How does a small protein hold on to a surface that is partly greasy and partly charged? That was the problem posed by our target, a PBP domain-containing protein. Its site set the aromatic and aliphatic side chains of a helix beside loops bearing prolines, lysine and arginines, so a partner had to cover exposed hydrocarbon while accommodating polar groups close by.

Here is the target sequence: MRSRLLVLLAGVAMLIGRPAAAQNNRFVLVVNAGNPTASLPTKDVSRIFRKDVTRWPDGSAIQPVELPAEAPARAEFTQRVHGKPVQAMVAFWQQQIFSGRAVPPLERKSDADVVEYVRSHPGAIGYVTAGTTLPSEVKAIAVQ

And here is the starting design, a minibinder of 86 residues: MKEKTFEAGDYTIRLKEIEEENDYKGAIVFFKDKNDPRGYKPAYVVRRKDPNDPKDYDVTLMNAEKYPKEVLEKVDEKLEEFLAEQ

Predicted structure:
Amino acid sequence: MRSRLLVLLAGVAMLIGRPAAAQNNRFVLVVNAGNPTASLPTKDVSRIFRKDVTRWPDGSAIQPVELPAEAPARAEFTQRVHGKPVQAMVAFWQQQIFSGRAVPPLERKSDADVVEYVRSHPGAIGYVTAGTTLPSEVKAIAVQ
Amino acid sequence: MKEKTFEAGDYTIRLKEIEEENDYKGAIVFFKDKNDPRGYKPAYVVRRKDPNDPKDYDVTLMNAEKYPKEVLEKVDEKLEEFLAEQ
């Protein structure tokens, strides 16, 4: 039996350096193309990703999706949206878990995996590295 | 709500079922170092994204602690069992 915790941890810890020209910390917020939302205030994005707001206006569940903690776009998103470094948000989630209030959002390994999740889930909201190609089923929205 | 506790090496491990509005079956994994009076720490949130592939878990790291390989192997075995139960 392969240990998935060992395999996953080794895979995450072994982020192979990409060419310097491919390192991009800017992000684009994305939702399913069927979601009528065109923009969100920064505060509302923060509330969504902290699970303070869990429903879209039509009553459907919001499914927030994060990139891994070490992704450059994760650091930029976290600083711009929550005003905090990634480690501060990890501590926030530790407290939420201890209090029984919530668990962190679903995490996907890559921009492509986030796009695929958002494409297949009408209530999903995620972010990807700026410049990521989006299929017609996924749209970028503005963070104000 | 389902929980399971077991021992692995110098640790006591607690698995706690996650209840979410999605198809993923998941658990919070807590570690308690038997030699540390501070009690349980959340280490991982684990979600099986495909019920037909028990090996395909998403793992969210909750702390920077490094745990021994043999402990993680036992935790993975128990997680697979725990997540396969109804």

No experiment stands behind these structures or binding outcomes; all are computed predictions.

At the start, the binder's strands lay against target Ile97, Phe98, Val103 and Pro104, its acidic residues paired with target Lys51, Arg55 and Arg108, and its helix met the target's N-terminal segment. A script chose the mutations, and each variant was compared with the parent sequence, meaning the best design up to that point. Mutations always refer to the binder.

We begin with Asp23Val + Pro42Arg. Asp23, in a loop, had no lasting contact with the target, while Pro42, in strand 4, rested on target Ile97 and Phe98. When introduced into this binder, the pair improved predicted binding, and it became the parent sequence. Val23 found no regular partner, and Arg42 only grazed target Val90, Gln94 and Phe98. But the binder shifted: its Phe30 and Tyr40 reached target Phe98, and its Ala43 backbone hydrogen-bonded to target Gln94, while its Met62 left target Trp93 and Gln94. Removing proline may have freed the strand to settle differently, though neither mutation was tested alone.

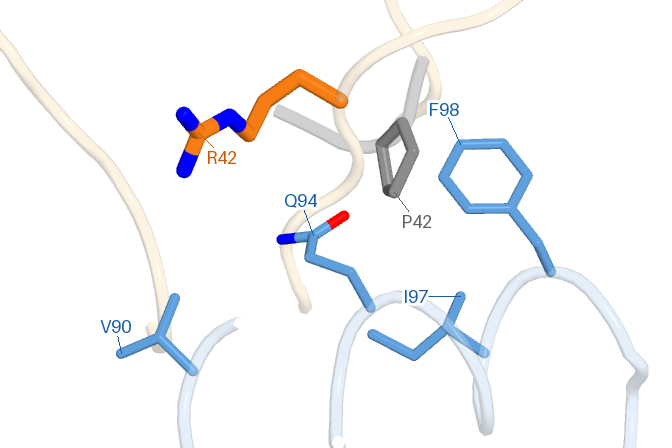
Pro42Arg is shown with the old side chain in gray, the new one in orange, and target Val90, Gln94, Ile97 and Phe98 in blue. In every panel, a dashed line is a polar contact in that particular model; the text follows the consensus of the predictions, so the two can differ.

Next came Lys55Arg + Tyr57Phe, at loop and strand 5 positions that had no persistent target contact in the parent sequence. Adding these mutations was predicted to make binding about the same, so they were not kept. Neither new side chain engaged the target, and conservative changes outside the interface presumably had little to alter.

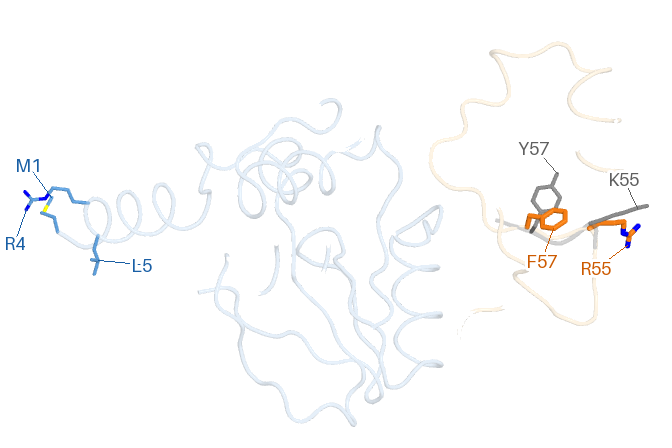
Lys55Arg + Tyr57Phe is shown with target Met1, Arg4 and Leu5.

Now consider Ala43Val + Lys49Tyr + Asp58His. Besides its backbone bond, Ala43 in strand 4 touched target Ile97 and Phe98. Loop residue Lys49 sat near the like charge of target Arg108, while Asp58, in strand 5, formed a salt bridge with that arginine and leaned on target Leu106. By prediction, the trio left the binder holding the target far less tightly. In a shifted pose, Val43 met target Gln94, Ile97 and Phe98 without the hydrogen bond, Tyr49 lay against target Arg108, and His58 made only glancing contact. Crowding by the branched valine was one possible cause, but the blame could not be divided.

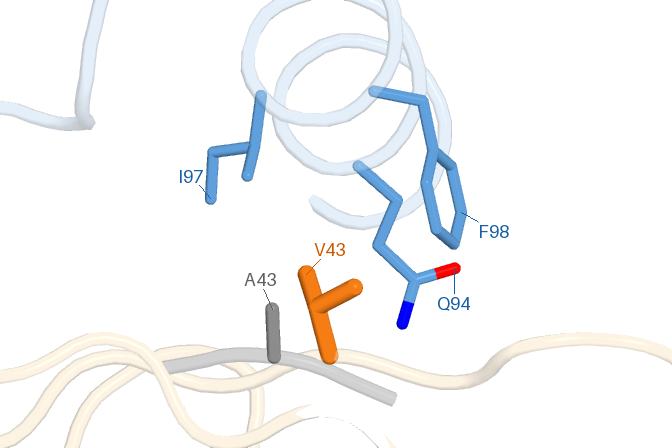
Ala43Val appears with target Gln94, Ile97 and Phe98.

Ile28Asn changed a strand 3 residue that nestled against target Ile97 and Val103. This mutation was expected to weaken the complex greatly. No reliable bound arrangement emerged, so I cannot describe new contacts. Most likely, a polar amide was a poor replacement between hydrocarbon side chains, where it would give up water without gaining hydrogen bonds.

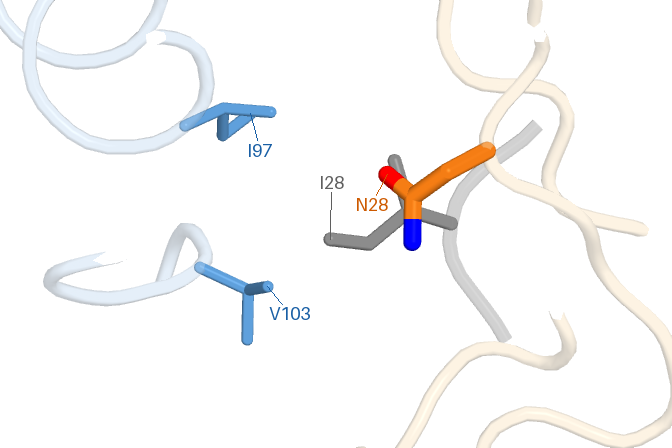
Ile28Asn appears with target Ile97 and Val103.

Arg47Glu reversed a charge in strand 4. Arg47 lay near the positive Lys51 of the target, hydrogen-bonded to the target's Pro104 backbone and touched its Leu106. In terms of predicted binding, this was a large step backward from the parent sequence. Glu47 kept the leucine contact and formed a salt bridge with target Arg108, but the backbone bond disappeared, and binder Val45 lost target Val103. Glutamate cannot donate a hydrogen bond to a carbonyl, and the better charge match apparently did not compensate.

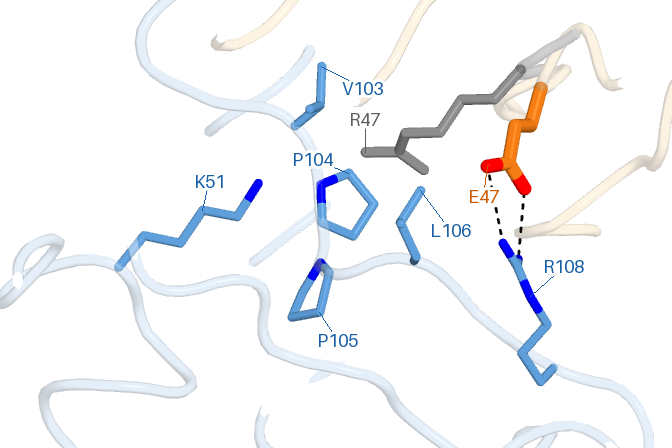
Arg47Glu is drawn with target Lys51, Val103, Pro104, Leu106 and Arg108.

Tyr57Glu + Asp58Asn altered neighbors in strand 5. Tyr57 had no stable partner, whereas Asp58 met target Leu106 and Arg108. When introduced together, these mutations impaired modelled binding. Glu57 paired with target Arg4, and Asn58 traded its salt bridge for contact with target Glu107, including a hydrogen bond to that residue's backbone. Farther away, binder Glu21 lost its bridge to target Arg55, so the losses may have outweighed the gains.

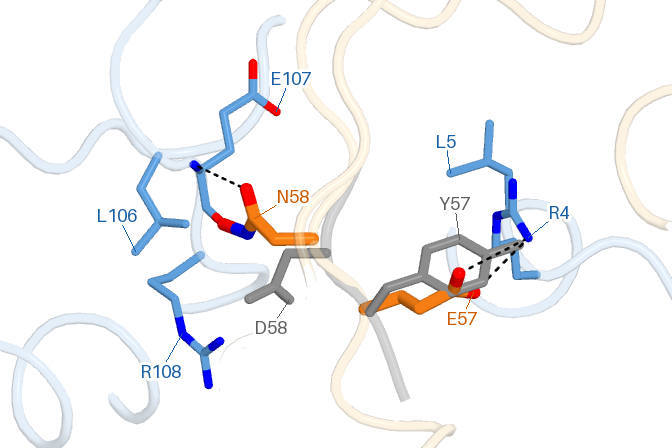
Tyr57Glu + Asp58Asn is drawn with target Arg4, Leu106, Glu107 and Arg108.

Glu21Asp removed a methylene from the loop residue that paired with target Arg55 and touched target Ala61. Adding it to the binder was predicted to make binding much weaker. Yet Asp21 retained both interactions. A shorter reach might have strained the loop, but the contacts themselves did not explain the result.

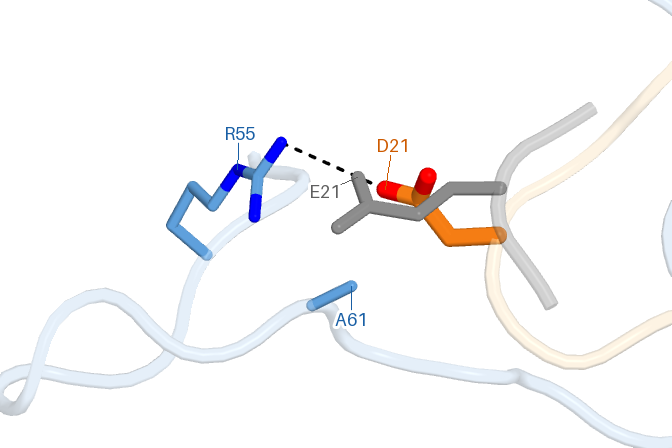
Glu21Asp is shown with target Arg55 and Ala61.

Lys69Phe took us to the binder's helix, where the lysine had no sustained target contact in the parent sequence. In the model, this mutation left the binder attached less tightly. Phe69 reached target Met1, and binder Thr60 gained a hydrogen bond to the backbone of target Pro105. Those additions did not account for the decline, a reminder that new contacts need not mean a better design.

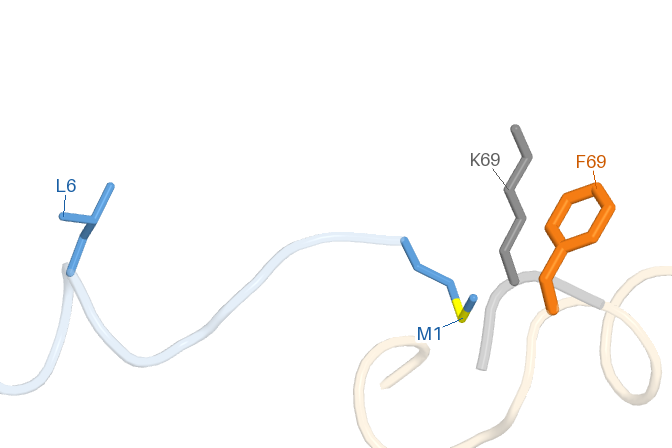
Lys69Phe is shown with target Met1 and Leu6.

Asp58Ala trimmed the strand 5 residue that touched target Leu106 and bridged to target Arg108. It was expected to strengthen the complex, and this variant became the parent sequence. Ala58 merely brushed target Glu107 and Arg108. However, binder Arg47 gained a hydrogen bond to the target backbone at Pro105, and binder Thr60 did so at Pro105 and Glu107. Binder Lys49 also no longer sat close to target Arg108. My reading is that a small, neutral side chain let the strands settle against this loop, which was worth more than the salt bridge.

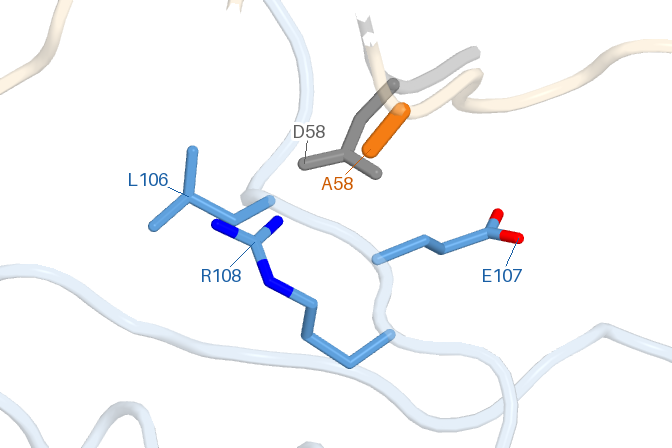
Asp58Ala appears with target Leu106, Glu107 and Arg108.

Glu17Leu + Ala58Asp combined a strand 2 position lacking any regular target contact with the alanine that skimmed target Glu107 and Arg108. For computed binding, this was a step backward from the parent sequence. Leu17 stayed unengaged. Asp58 recovered its bridge to target Arg108, but the bonds from binder Arg47 to target Pro105 and from binder Thr60 to target Glu107 vanished. That fitted the trade-off we just saw, although Leu17 could have contributed.

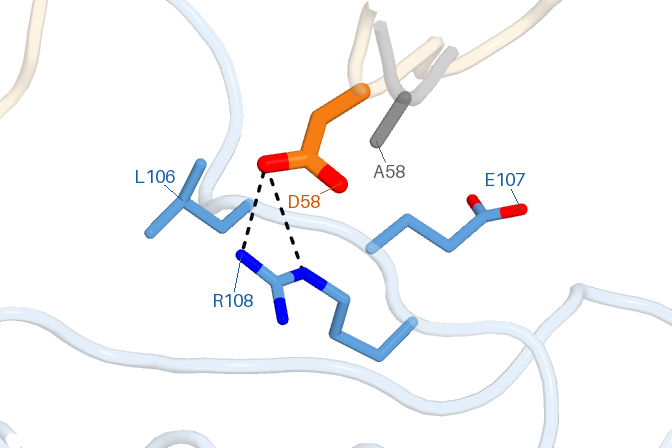
Ala58Asp appears with target Leu106, Glu107 and Arg108.

Then came Ala43Glu + Val59Leu. Ala43 sat against target Ile97 and Phe98 with its backbone bonded to target Gln94, and Val59, in strand 5, lightly touched target Glu107. When introduced into the binder, the pair severely impaired predicted binding. The complex could not be modelled with confidence. I suspect that a larger, charged side chain fitted poorly against the hydrophobic helix face, though Glu43 was not tested separately.

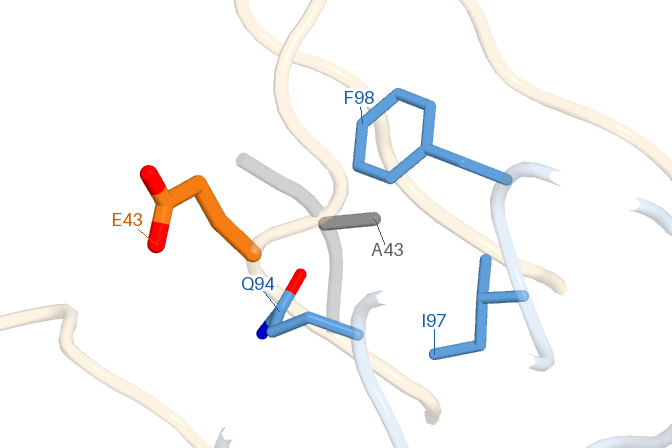
Ala43Glu is shown with target Gln94, Ile97 and Phe98, the variant superimposed on the earlier design's pose.

In Asn22Val + Val59Phe, both original residues made only faint contact: loop residue Asn22 with target Ala61, Gln63, Tyr117 and His121, and Val59 with target Glu107. Adding these mutations was expected to make binding far weaker. The replacements also touched only lightly, but binder Ile18 lost target Val103, binder Glu21 lost target Ala61, and binder Thr60 lost its bond to target Pro105. Either mutation might have disturbed the backbone that positioned these neighbors.

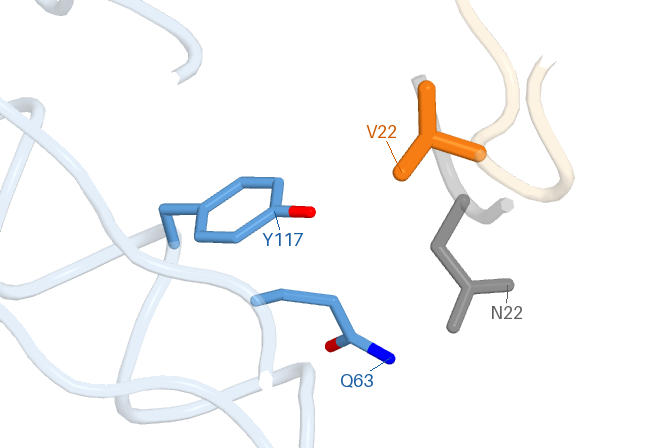
Asn22Val is shown with target Gln63 and Tyr117, the old binder superimposed on the new pose.

Val23Ile + Arg48Leu + Asp76Glu spanned a loop, strand 4 and the helix. Val23 just reached target Gln63, Leu106 and Tyr117, while the other two had no consistent target partners. By prediction, the trio left the binder holding the target more tightly, and it became the parent sequence. Ile23 now rested firmly on target Gln63 and Leu106, whereas Leu48 and Glu76 remained off the interface. Isoleucine's extra carbon plausibly filled a gap, but indirect help from the other mutations could not be excluded.

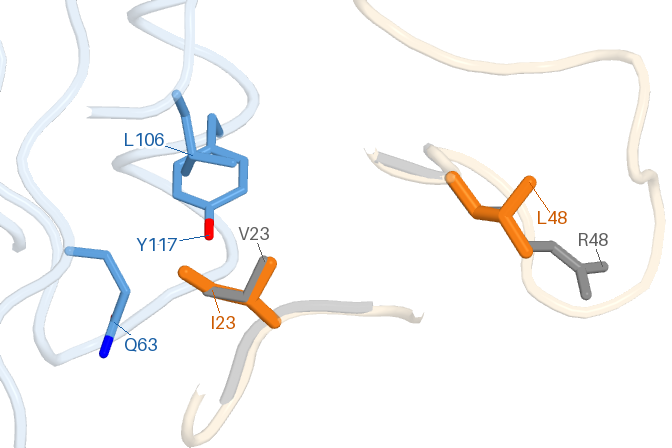
Val23Ile + Arg48Leu is drawn with target Gln63, Leu106 and Tyr117.

Now take Arg42Leu + Thr60Lys + Glu65Gly. Arg42 leaned on target Gln94, and loop residue Glu65 had no fixed partner. Thr60, in strand 5, touched target Pro104 and Glu107 and hydrogen-bonded to the target backbone at Pro105 and Glu107. This combination was expected to weaken the complex sharply, and it gave no trustworthy bound structure. A long lysine probably could not reproduce the close bonding of threonine's hydroxyl, though the other changes may also have mattered.

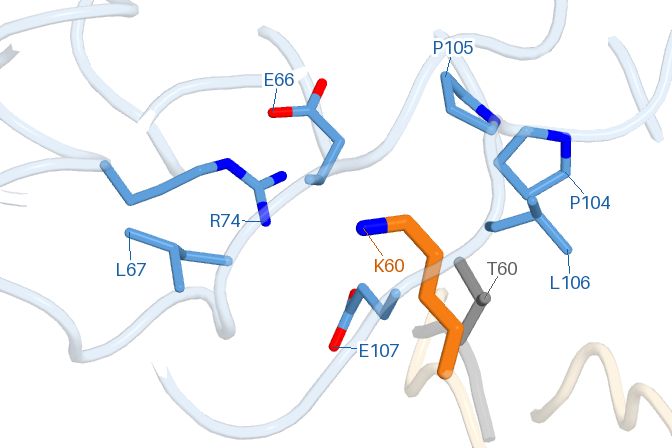
Thr60Lys is shown with target residues including Pro104, Pro105, Leu106 and Glu107, the variant overlaid on the earlier design's pose.

Ile18Tyr + Asn22Tyr + Arg42His introduced three rings. Ile18, in strand 2, had covered target Val103, Asn22 had skirted target Gln63 and its surroundings, and Arg42 had met target Gln94. In terms of modelled binding, this fell far behind the parent sequence. Tyr18 kept target Val103 and Tyr22 settled on target Gln63, but His42 scarcely reached target Gln94 and Phe98. Meanwhile, binder Glu21, Ile23 and Arg47 lost their respective contacts with target Ala61, Gln63 and Pro105. Perhaps the added bulk displaced residues that were already well seated.

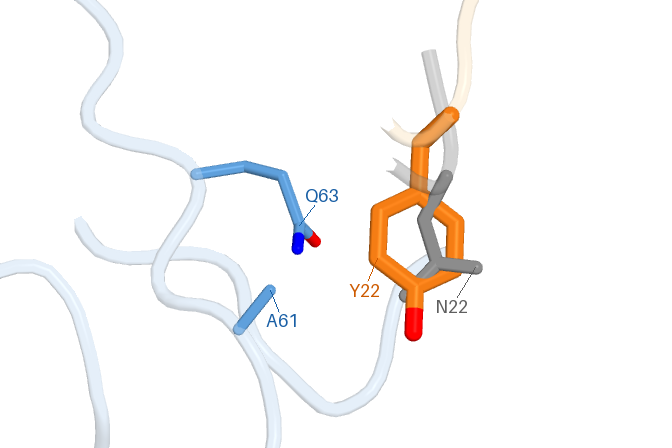
Asn22Tyr is drawn with target Ala61 and Gln63.

Val45Trp + Arg47Glu + Glu65Lys changed two strand 4 residues and the unengaged loop position 65. Val45 lay on target Val103 and Pro104, while Arg47, near target Lys51, touched target Leu106 and bonded to the target backbone at Pro104 and Pro105. Once introduced, these mutations greatly impaired computed binding. The pose moved, Trp45 retained only target Val103, and Lys65 found no partner. Glu47 again exchanged backbone bonding for a bridge to target Arg108, and binder Thr60 and Leu61 lost target Pro105 and Pro104, respectively. Since Arg47Glu had fared badly alone, the tryptophan's share remained uncertain.

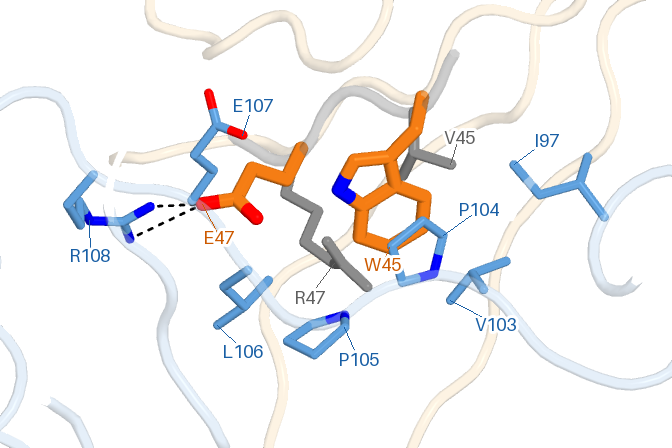
Val45Trp + Arg47Glu appears with target Ile97 and the stretch from Val103 to Arg108.

Leu61Gly removed a loop side chain that lay against target Val90, Trp93 and Pro104, at a position whose backbone hydrogen-bonded to target Glu107. Adding this mutation was predicted to make binding much weaker. Gly61 preserved the hydrogen bond but none of the packing. The likely cost was uncovered hydrophobic surface, perhaps compounded by a more flexible loop.

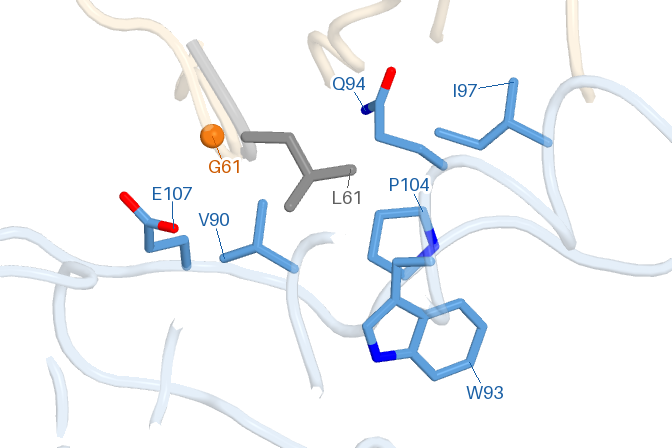
Leu61Gly appears with target Val90, Trp93, Pro104 and Glu107.

The best design overall therefore carried Asp23Ile + Pro42Arg + Arg48Leu + Asp58Ala + Asp76Glu. Its predicted binding was far better than that of the starting design, and its interface was modelled with confidence.

Here is its sequence: MKEKTFEAGDYTIRLKEIEEENIYKGAIVFFKDKNDPRGYKRAYVVRLKDPNDPKDYAVTLMNAEKYPKEVLEKVEEKLEEFLAEQ

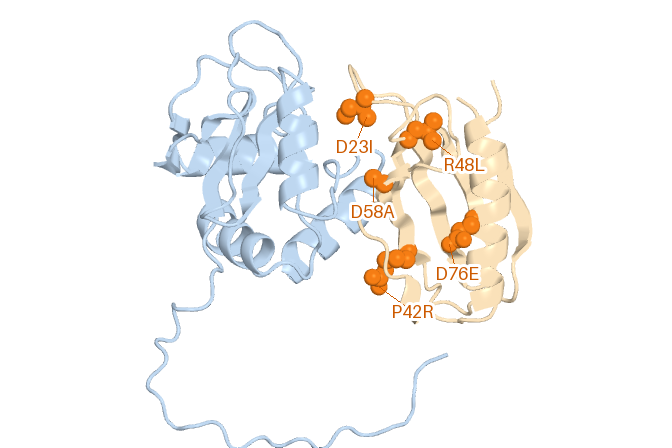
The whole final complex is shown with the target in pale blue, the binder in pale orange, and side chains that differ from the start as orange spheres.

So what did this target want? The predictions favored hydrophobic cover for its helix and adjoining loop, most clearly from binder Ile28 on target Ile97 and Val103, and binder Leu61 on target Val90, Trp93 and Pro104. The binder's Ile18, Phe30, Ala43 and Val45 completed that surface, with its Ile23 reaching target Gln63 and Leu106. They also favored hydrogen-bond donors, binder Arg47 and Thr60, facing the target backbone from Pro104 to Glu107, with a small alanine nearby at binder position 58. Opposite target Arg55, they preferred the full length of binder Glu21, and arginine in place of binder Pro42 belonged to a favorable pair.

On the binder, the predictions argued against a polar residue at 28, glycine at 61, a shortened acid at 21, and acids at 47 or 58, even when these paired with target Arg108. Less certainly, because the mutations came in groups, they discouraged extra bulk at binder positions 18, 22, 43, 45, 59 and 60. Above all, they favored a close hydrophobic fit combined with hydrogen bonds to the backbone of the target's loop.